Biochemist: The target is a chemoreceptor zinc-binding domain-containing protein from Thioalkalivibrio.

Target sequence: MTKADVIKRIHRARLSHKMWVSYAHGLIEGIPLDQDKVPVAPTDCKFGQWYYGEGRGLSDLASYCRIEPPHDELHATYRRIFNILFEEQTEKPTPLARLFGSTGFDDTRRLDRARELLPHLKQCSATILTHLDRLAEDIRAMDEEEVRRRLGGYPDDASADAVCEHCES

Starting binder sequence: QSEEILKIMKELIAEFYEEMRELLKEMENKDEDDGEDDDEEYEDYKEFASIFNQFLRAYRKLKEQQ

A model of the two together, with the target as the first chain:
């Protein structure tokens, strides 16, 4: 990968995570959006595939390591929102509940529970964006040959035996 | 209630529009042609456009019911 390739990938990651937060916000507010558009696991997103693959060549950078905790938390929070909105909806209402519209009451409580998670999701996204910007700065400061050397080989786990020392909290 | 939802939808539509503009600027940058990522950029644009169109359709439907 070239420096330009890495910077483009970082910028796309930035845009897609902002889109995910806005999409989740729309779902929580009851906007009729398709529910199957966003992956719920860190390894399923395009950025996650790069991050745990070729991107591991950058794993000695603090800016790289600092992405993982908020990225994992964002996907976990997104999964919780999805579970509240769609999986907890599968129970059949009683005939009496259908007559009095109590399913609408249950939907309101469910949406409120999901809405309580939205500030945390937004915070995780903001943290990821900050660390992505710092990673892009680190890449711009590297020589083209160094970037190609780091990202032209197989990913390895050279830093996998350590929690990144720069990601203490 | 419907007025609050319309306000939120307008804000989200504006947010998506800005994100799509940023992506389009990247796709128009031809200074460094790697060729291999062009299909990925196009697929990302299509995904973002699909979501944007869903918000637009929902907004128009709700506004028409007022």
């Amino acid at each position: 990968m070239t420096k330009a390739d890495v910077i483009k990938r970082i910028h796309r990651a930035r845009l897609s995570h902002k889109m995910w937060v806005s999409y989740a916000h729309g779902l929580i507010e009851g906007i009729p959006l398709d529910q199957d558009k966003v992956p719920v696991a860190p390894t399923d997103c395009k950025f996650g595939q790069w991050y745990y693959g070729e991107g591991r060549g950058l794993s000695d950078l603090a800016s790289y390591c600092r992405i993982e905790p908020p990225h994992d938390e964002l996907h976990a929070t997104y999964r919780r929102i999805f579970n509240i909105l769609f999986e907890e909806q599968t129970e059949k209402p009683t005939p009496l509940a259908r007559l009095f519209g109590s399913t609408g009451f249950d939907d309101t409580r469910r949406l409120d529970r999901a809405r309580e998670l939205l500030p945390h999701l937004k915070q995780c996204s903001a943290t990821i964006l900050t660390h992505l910007d710092r990673l892009a700065e680190d890449i711009r400061a590297m020589d083209e040959e160094e970037v190609r050397r780091r990202l032209g080989g197989y990913p390895d786990d050279a830093s996998a035996d350590a929690v990144c020392e720069h990601c203490e909290s | 209630q419907s007025e609050e939802i319309l306000k939120i939808m307008k804000e989200l539509i504006a947010e998506f529009y800005e994100e799509m503009r940023e992506l389009l600027k990247e796709m128009e940058n031809k200074d460094e042609d790697d060729g291999e990522d062009d299909d990925e950029e196009y697929e990302d644009y299509k995904e973002f456009a699909s979501i944007f169109n869903q918000f637009l359709r929902a907004y128009r439907k709700l506004k028409e019911q007022q």

Structural biologist: All structures and binding effects here are computed predictions that only experiments could confirm.

Biochemist: Is the binder with E to L at position 32 and D to E at position 34 going to bind the target worse?

Structural biologist: No, about equally, by prediction. Both positions lie in the binder's loop and make no lasting target contact before or after, which may be why they matter little. The starting binder remains the current lead.

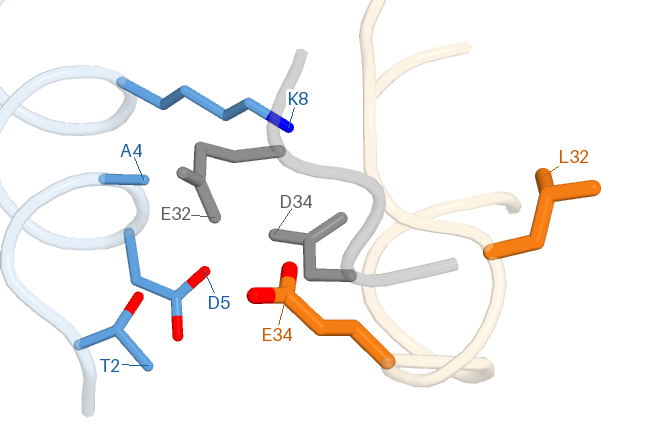
E to L at position 32 and D to E at position 34 are shown with target T2, A4, D5 and K8, with old side chains gray, new ones orange and target residues blue. The close-ups each come from a single predicted structure, whose polar contacts are dashed; the discussion ignores those that don't recur across predictions.

Biochemist: Evaluate F to H at position 16 with E to P at position 32: better binder, worse binder, or equivalent?

Structural biologist: Predicted equivalent, so neither is kept. In the first helix, binder F16 rests against target M19 and S22. Histidine preserves those contacts, reaches K18 and hydrogen bonds to S22, perhaps compensating for its less hydrophobic ring. The loop proline doesn't engage the target.

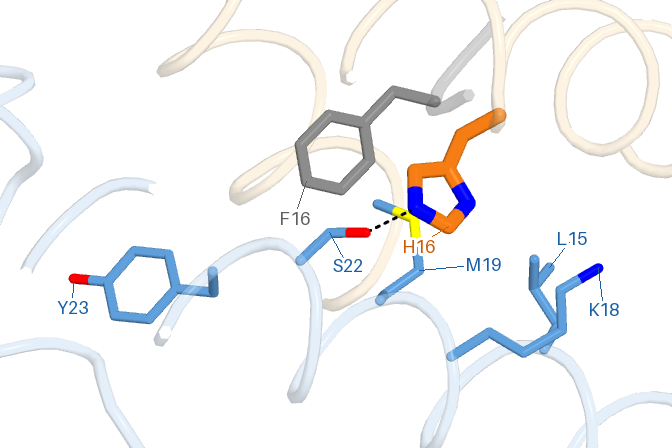
F to H at position 16 is shown with target K18, M19 and S22.

Biochemist: Does L to K at position 12, with E to Q at position 41, render the binder less effective?

Structural biologist: No, it is modelled as equally effective, and the current lead stays. The first-helix lysine keeps leucine's contact with target S22 and adds H25. In the second helix, neutral glutamine gives up a salt bridge to target R12, with no evident net cost for the pair.

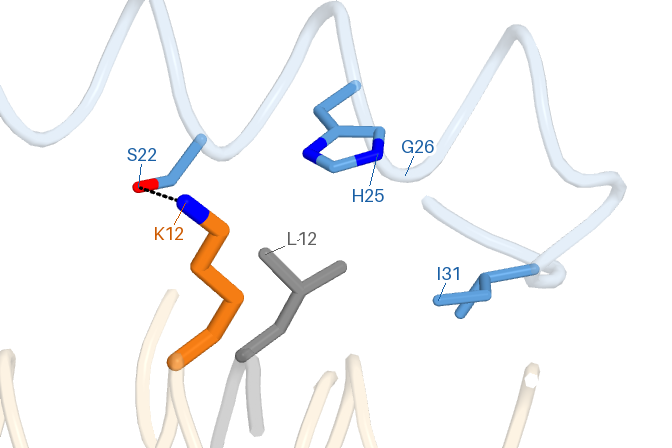
L to K at position 12 is shown with target S22 and H25.

Biochemist: How does binding shift, if at all, with D to E at positions 37 and 44 and I to F at position 51?

Structural biologist: Predicted binding shifts upward, making this the current lead. All three sit in the second helix. Binder D37 lies near the similarly charged target D5, whereas the longer glutamate forms a salt bridge with target R9. Binder E44 retains the bridge to target R12, though the one to K46 becomes a packing contact. Phenylalanine covers target S22 as well as M19 and Y23. Better charge pairing and fuller packing could each contribute.

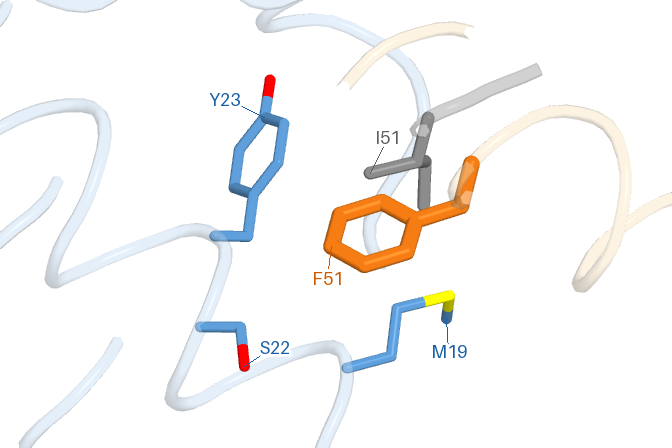
I to F at position 51 is shown with target M19, S22 and Y23.

Biochemist: Would you keep or drop I to S at position 8 with K to W at position 30?

Structural biologist: Drop it; predicted binding suffers. The small serine loses isoleucine's contact from the first helix to target H25. In the loop, binder K30 hydrogen bonds to target T2 and pairs with D5, while tryptophan only grazes A4. Either loss could be responsible.

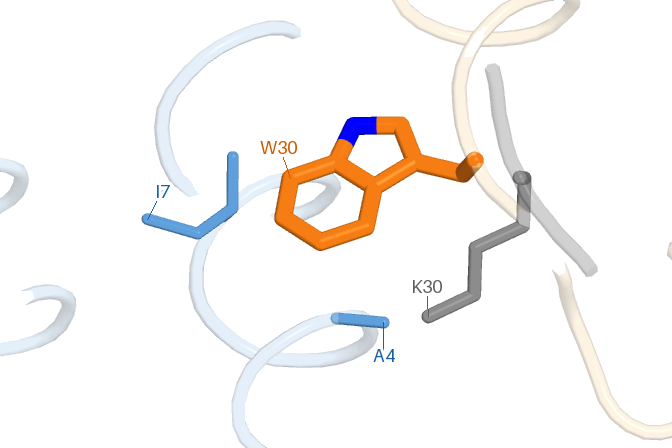
K to W at position 30 is shown with target A4 and I7, with the old binder overlaid on the new pose.

Biochemist: Suppose I to Q at position 5 and F to L at position 55 are present. Is this a poorer binder?

Structural biologist: No, a better one by prediction, and it becomes the current lead. Early in the first helix, glutamine trades contact with target I31 for a hydrogen bond to the backbone of target E29. In the second helix, leucine only brushes target L33, where phenylalanine lies against both S22 and L33. Binder I8 also gains contact with target E29, and binder L62 with target I31, so this end may settle more snugly.

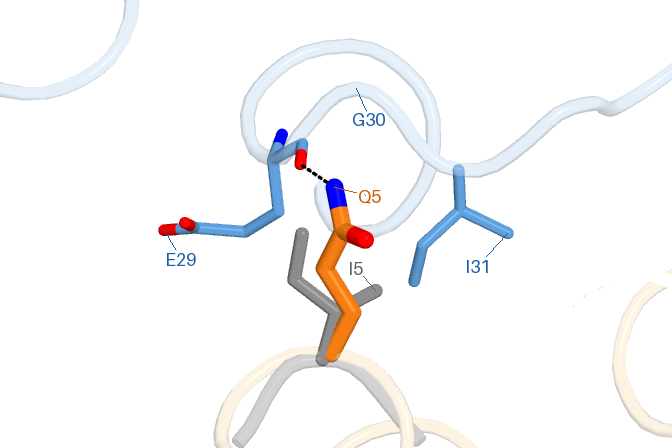
I to Q at position 5 is shown with target E29, G30 and I31.

Biochemist: Is the design with L to G at position 23 and E to D at position 41 going to bind worse?

Structural biologist: No, it is expected to bind about equally, so the current lead stands. Glycine removes first-helix packing against target L15, but its backbone hydrogen bonds to H11. Aspartate, though shorter, still pairs with target K8 and R12.

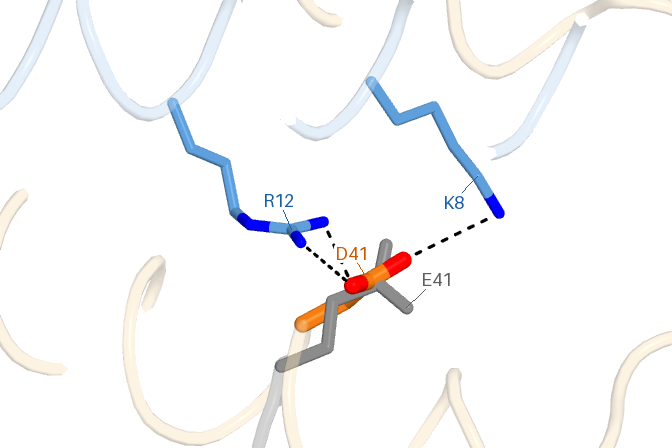
E to D at position 41 is shown with target K8 and R12.

Biochemist: Evaluate E to K at position 19 with F to E at position 51: better, worse, or equivalent?

Structural biologist: A worse binder in the prediction, so it is dropped. Binder E19, in the first helix, forms salt bridges with target R14 and K18. Lysine loses them and instead hydrogen bonds to target S16 and the R12 backbone. Glutamate at 51 gains hydrogen bonds too, but leaves target M19 and S22 and approaches the negative D34. The binder shifts on the target, plausibly because both new charges are mismatched.

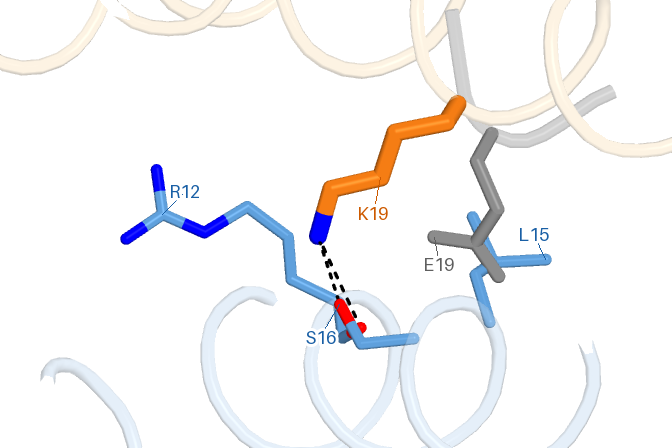
E to K at position 19 is shown with target R12, L15 and S16, with the old binder overlaid on the new pose.

Biochemist: Does E to M at position 19, with L to W at position 62, make the binder less effective?

Structural biologist: Yes, less effective as modelled, and neither is kept. Methionine lies against target L15, K18 and M19 but cannot form salt bridges. Late in the second helix, tryptophan loses leucine's hold on target I31 and P32, perhaps because it is too bulky. The binding position moves again.

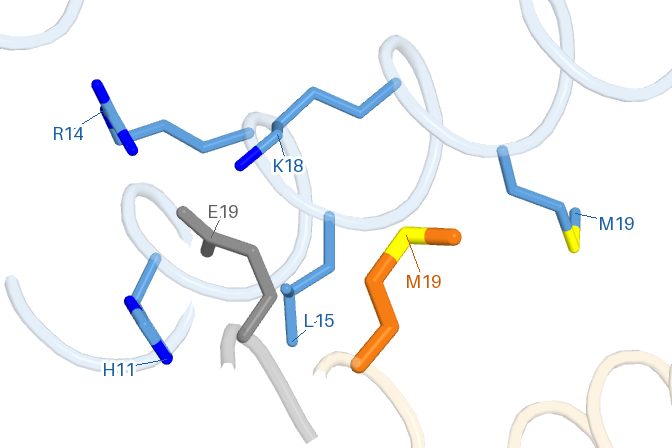
E to M at position 19 is shown with target R14, L15, K18 and M19.

Biochemist: Can you tell me how binding shifts, if at all, with E to K at position 22 and E to D at position 41?

Structural biologist: Computed binding doesn't appreciably shift, so the current lead stays. In the first helix, binder E22 touches target H11, while lysine sits near the positive target R14, an apparently tolerable mismatch. Aspartate again preserves the bridges to target K8 and R12.

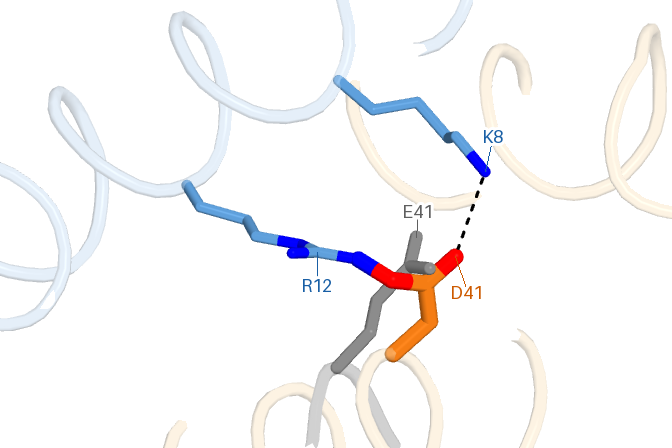
E to D at position 41 is shown beside target K8 and R12.

Biochemist: Would you keep or drop I to P at position 8, Q to E at position 54 and A to E at position 58?

Structural biologist: Drop it; binding is predicted to suffer. Proline loses the contacts with target H25 and E29 and may distort the first helix. In the second, binder Q54 hydrogen bonds to the backbone of target D34, while glutamate merely skims that loop. Position 58 still meets target P32. The whole binder repositions, and no single change can be blamed.

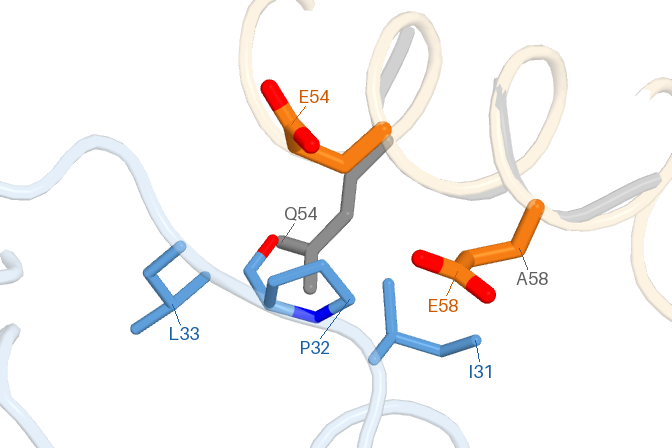
Q to E at position 54 and A to E at position 58 are shown with target I31, P32 and L33, with the old binder overlaid on the new pose.

Biochemist: Suppose we have E to I at both positions 19 and 22. Does it become a poorer binder?

Structural biologist: Yes, a poorer one by prediction, so the current lead holds. Binder I19 retains only target L15, losing the bridges to R14 and K18, and binder I22 hardly reaches target H11. Every replacement of binder E19 so far accompanies a decline, suggesting that its charge matters, though it never changes alone.

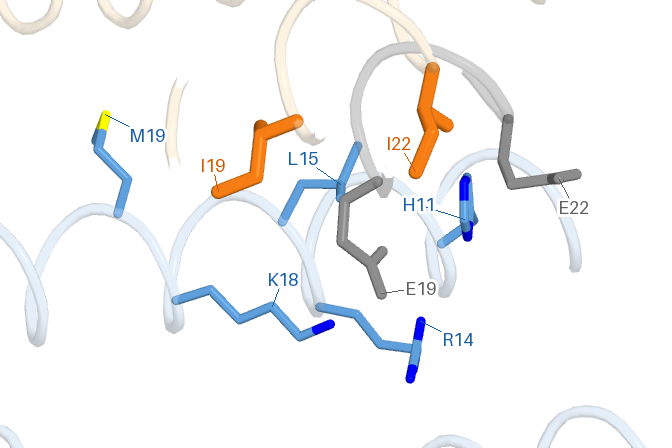
E to I at positions 19 and 22 is shown with target H11, R14, L15 and K18.

Biochemist: Is the design with E to F at position 26 and A to L at position 49 going to bind worse?

Structural biologist: No, it is predicted to bind better, and becomes the current lead. Late in the first helix, phenylalanine gives up a hydrogen bond to target H11 but spreads across I7, K8 and H11, whose carbon-rich surfaces can suit a broad ring. Position 49, in the second helix, has no persistent target contact either way. The ring is the likelier cause, although leucine could help indirectly.

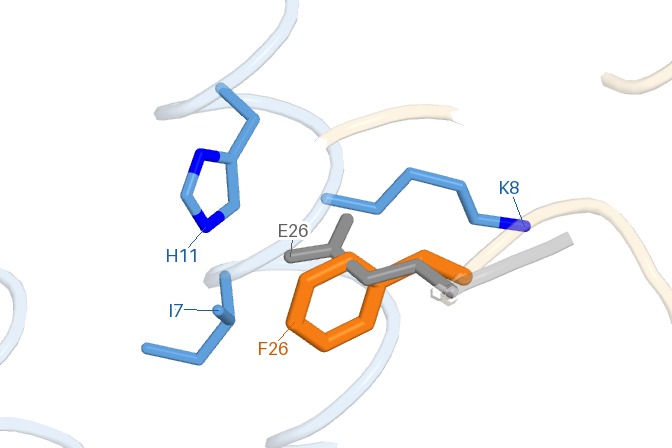
E to F at position 26 is shown with target I7, K8 and H11.

Biochemist: Evaluate M to I at position 9 with K to I at position 61: better, worse, or equivalent?

Structural biologist: A better binder as computed, so this is now the current lead. Position 9, in the first helix, still meets target I31, and position 61, in the second, still meets target P32. Those unchanged partners don't explain the gain, though compact hydrophobic side chains may suit this nonpolar stretch. Elsewhere, binder E40 gains a salt bridge to target R9.

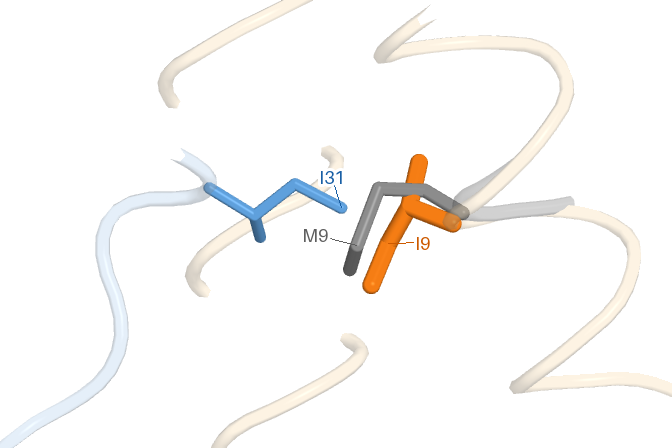
M to I at position 9 is shown with target I31.

Biochemist: Does F to I at position 26, with F to L at position 48, render the binder less effective?

Structural biologist: Yes, it is predicted to be less effective, so both phenylalanines stay. Isoleucine loses target I7 and K8 and only grazes H11. In the second helix, binder F48 spans target R12, L15, S16 and M19, while leucine reaches just L15 and M19. Both replacements are hydrophobic, so the cost probably comes from reduced coverage.

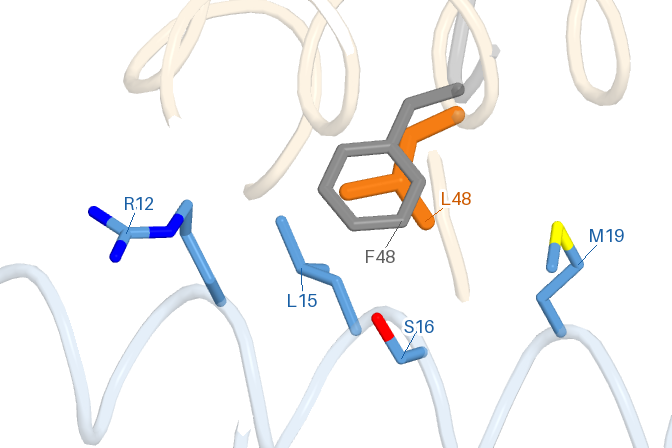
F to L at position 48 is shown with target R12, L15, S16 and M19.

Biochemist: How does binding shift, if at all, with E to M at position 19 and L to I at position 62?

Structural biologist: Predicted binding shifts sharply downward, and the design is dropped. Methionine again forfeits the bridges to target R14 and K18. Isoleucine, branching closer to the backbone than leucine, loses target I31 and scarcely reaches P32. Binder F16 and M20 also come away from target L15, so the disruption seems to spread.

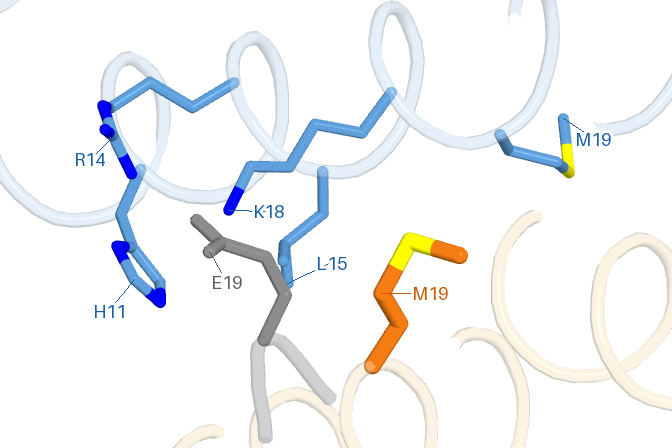
E to M at position 19 is shown among target R14, L15, K18 and M19.

Biochemist: Would you keep or drop F to L at position 16 with L to F at position 55?

Structural biologist: Either way; predicted binding is about level, so the current lead stays. Leucine keeps target M19 and exchanges L15 for K18 and S22. Phenylalanine at 55 regains target S22 and L33, while binder F51 loses target S22. The packing appears simply to be redistributed.

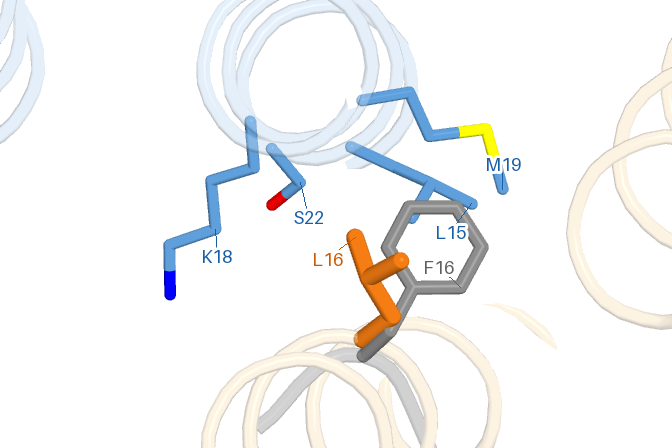
F to L at position 16 is shown with target L15, K18, M19 and S22.

Biochemist: Which design is best overall?

Structural biologist: The current lead, predicted to bind far better than the start, with a confidently modelled interface. It carries I to Q at position 5, M to I at 9, E to F at 26, D to E at 37 and 44, A to L at 49, I to F at 51, F to L at 55 and K to I at 61.

Its sequence is: QSEEQLKIIKELIAEFYEEMRELLKFMENKDEDDGEEDDEEYEEYKEFLSFFNQLLRAYRILKEQQ

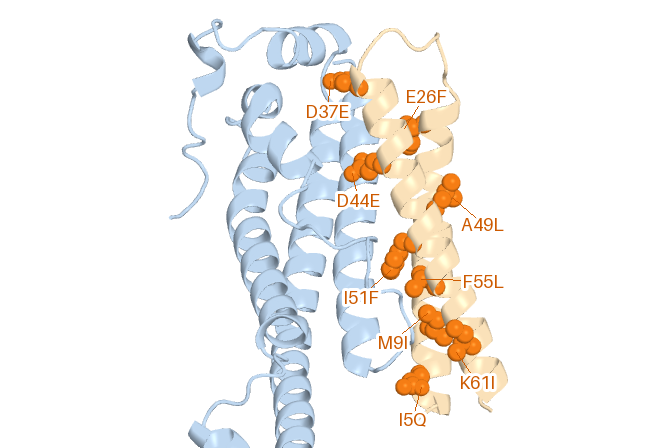
The final complex is shown with the target pale blue, the binder pale orange and side chains that differ from the start as orange spheres.

Biochemist: What does this target want from a binder?

Structural biologist: Since the changes come in groups, individual roles are inferred. The predictions favor acidic side chains facing the target's basic helix: above all binder E19 against target R14 and K18, with binder E40, E41 and E44 around target K8, R9 and R12. They favor broad aromatic rings at binder positions 26, 48 and 51, covering the target from I7 to Y23. Around target I31 and P32, they favor the binder's aliphatic I8, I9, I61 and L62, flanked by Q5 and Q54 hydrogen bonding to the target backbone.

Binder positions 12, 16, 23, 32, 34, 41 and 55 appear more forgiving. The predictions argue against designs that remove the acid at 19, shrink the rings at 26 and 48, put a negative charge at 51, place serine or proline at 8, or swap leucine at 62 for tryptophan or isoleucine.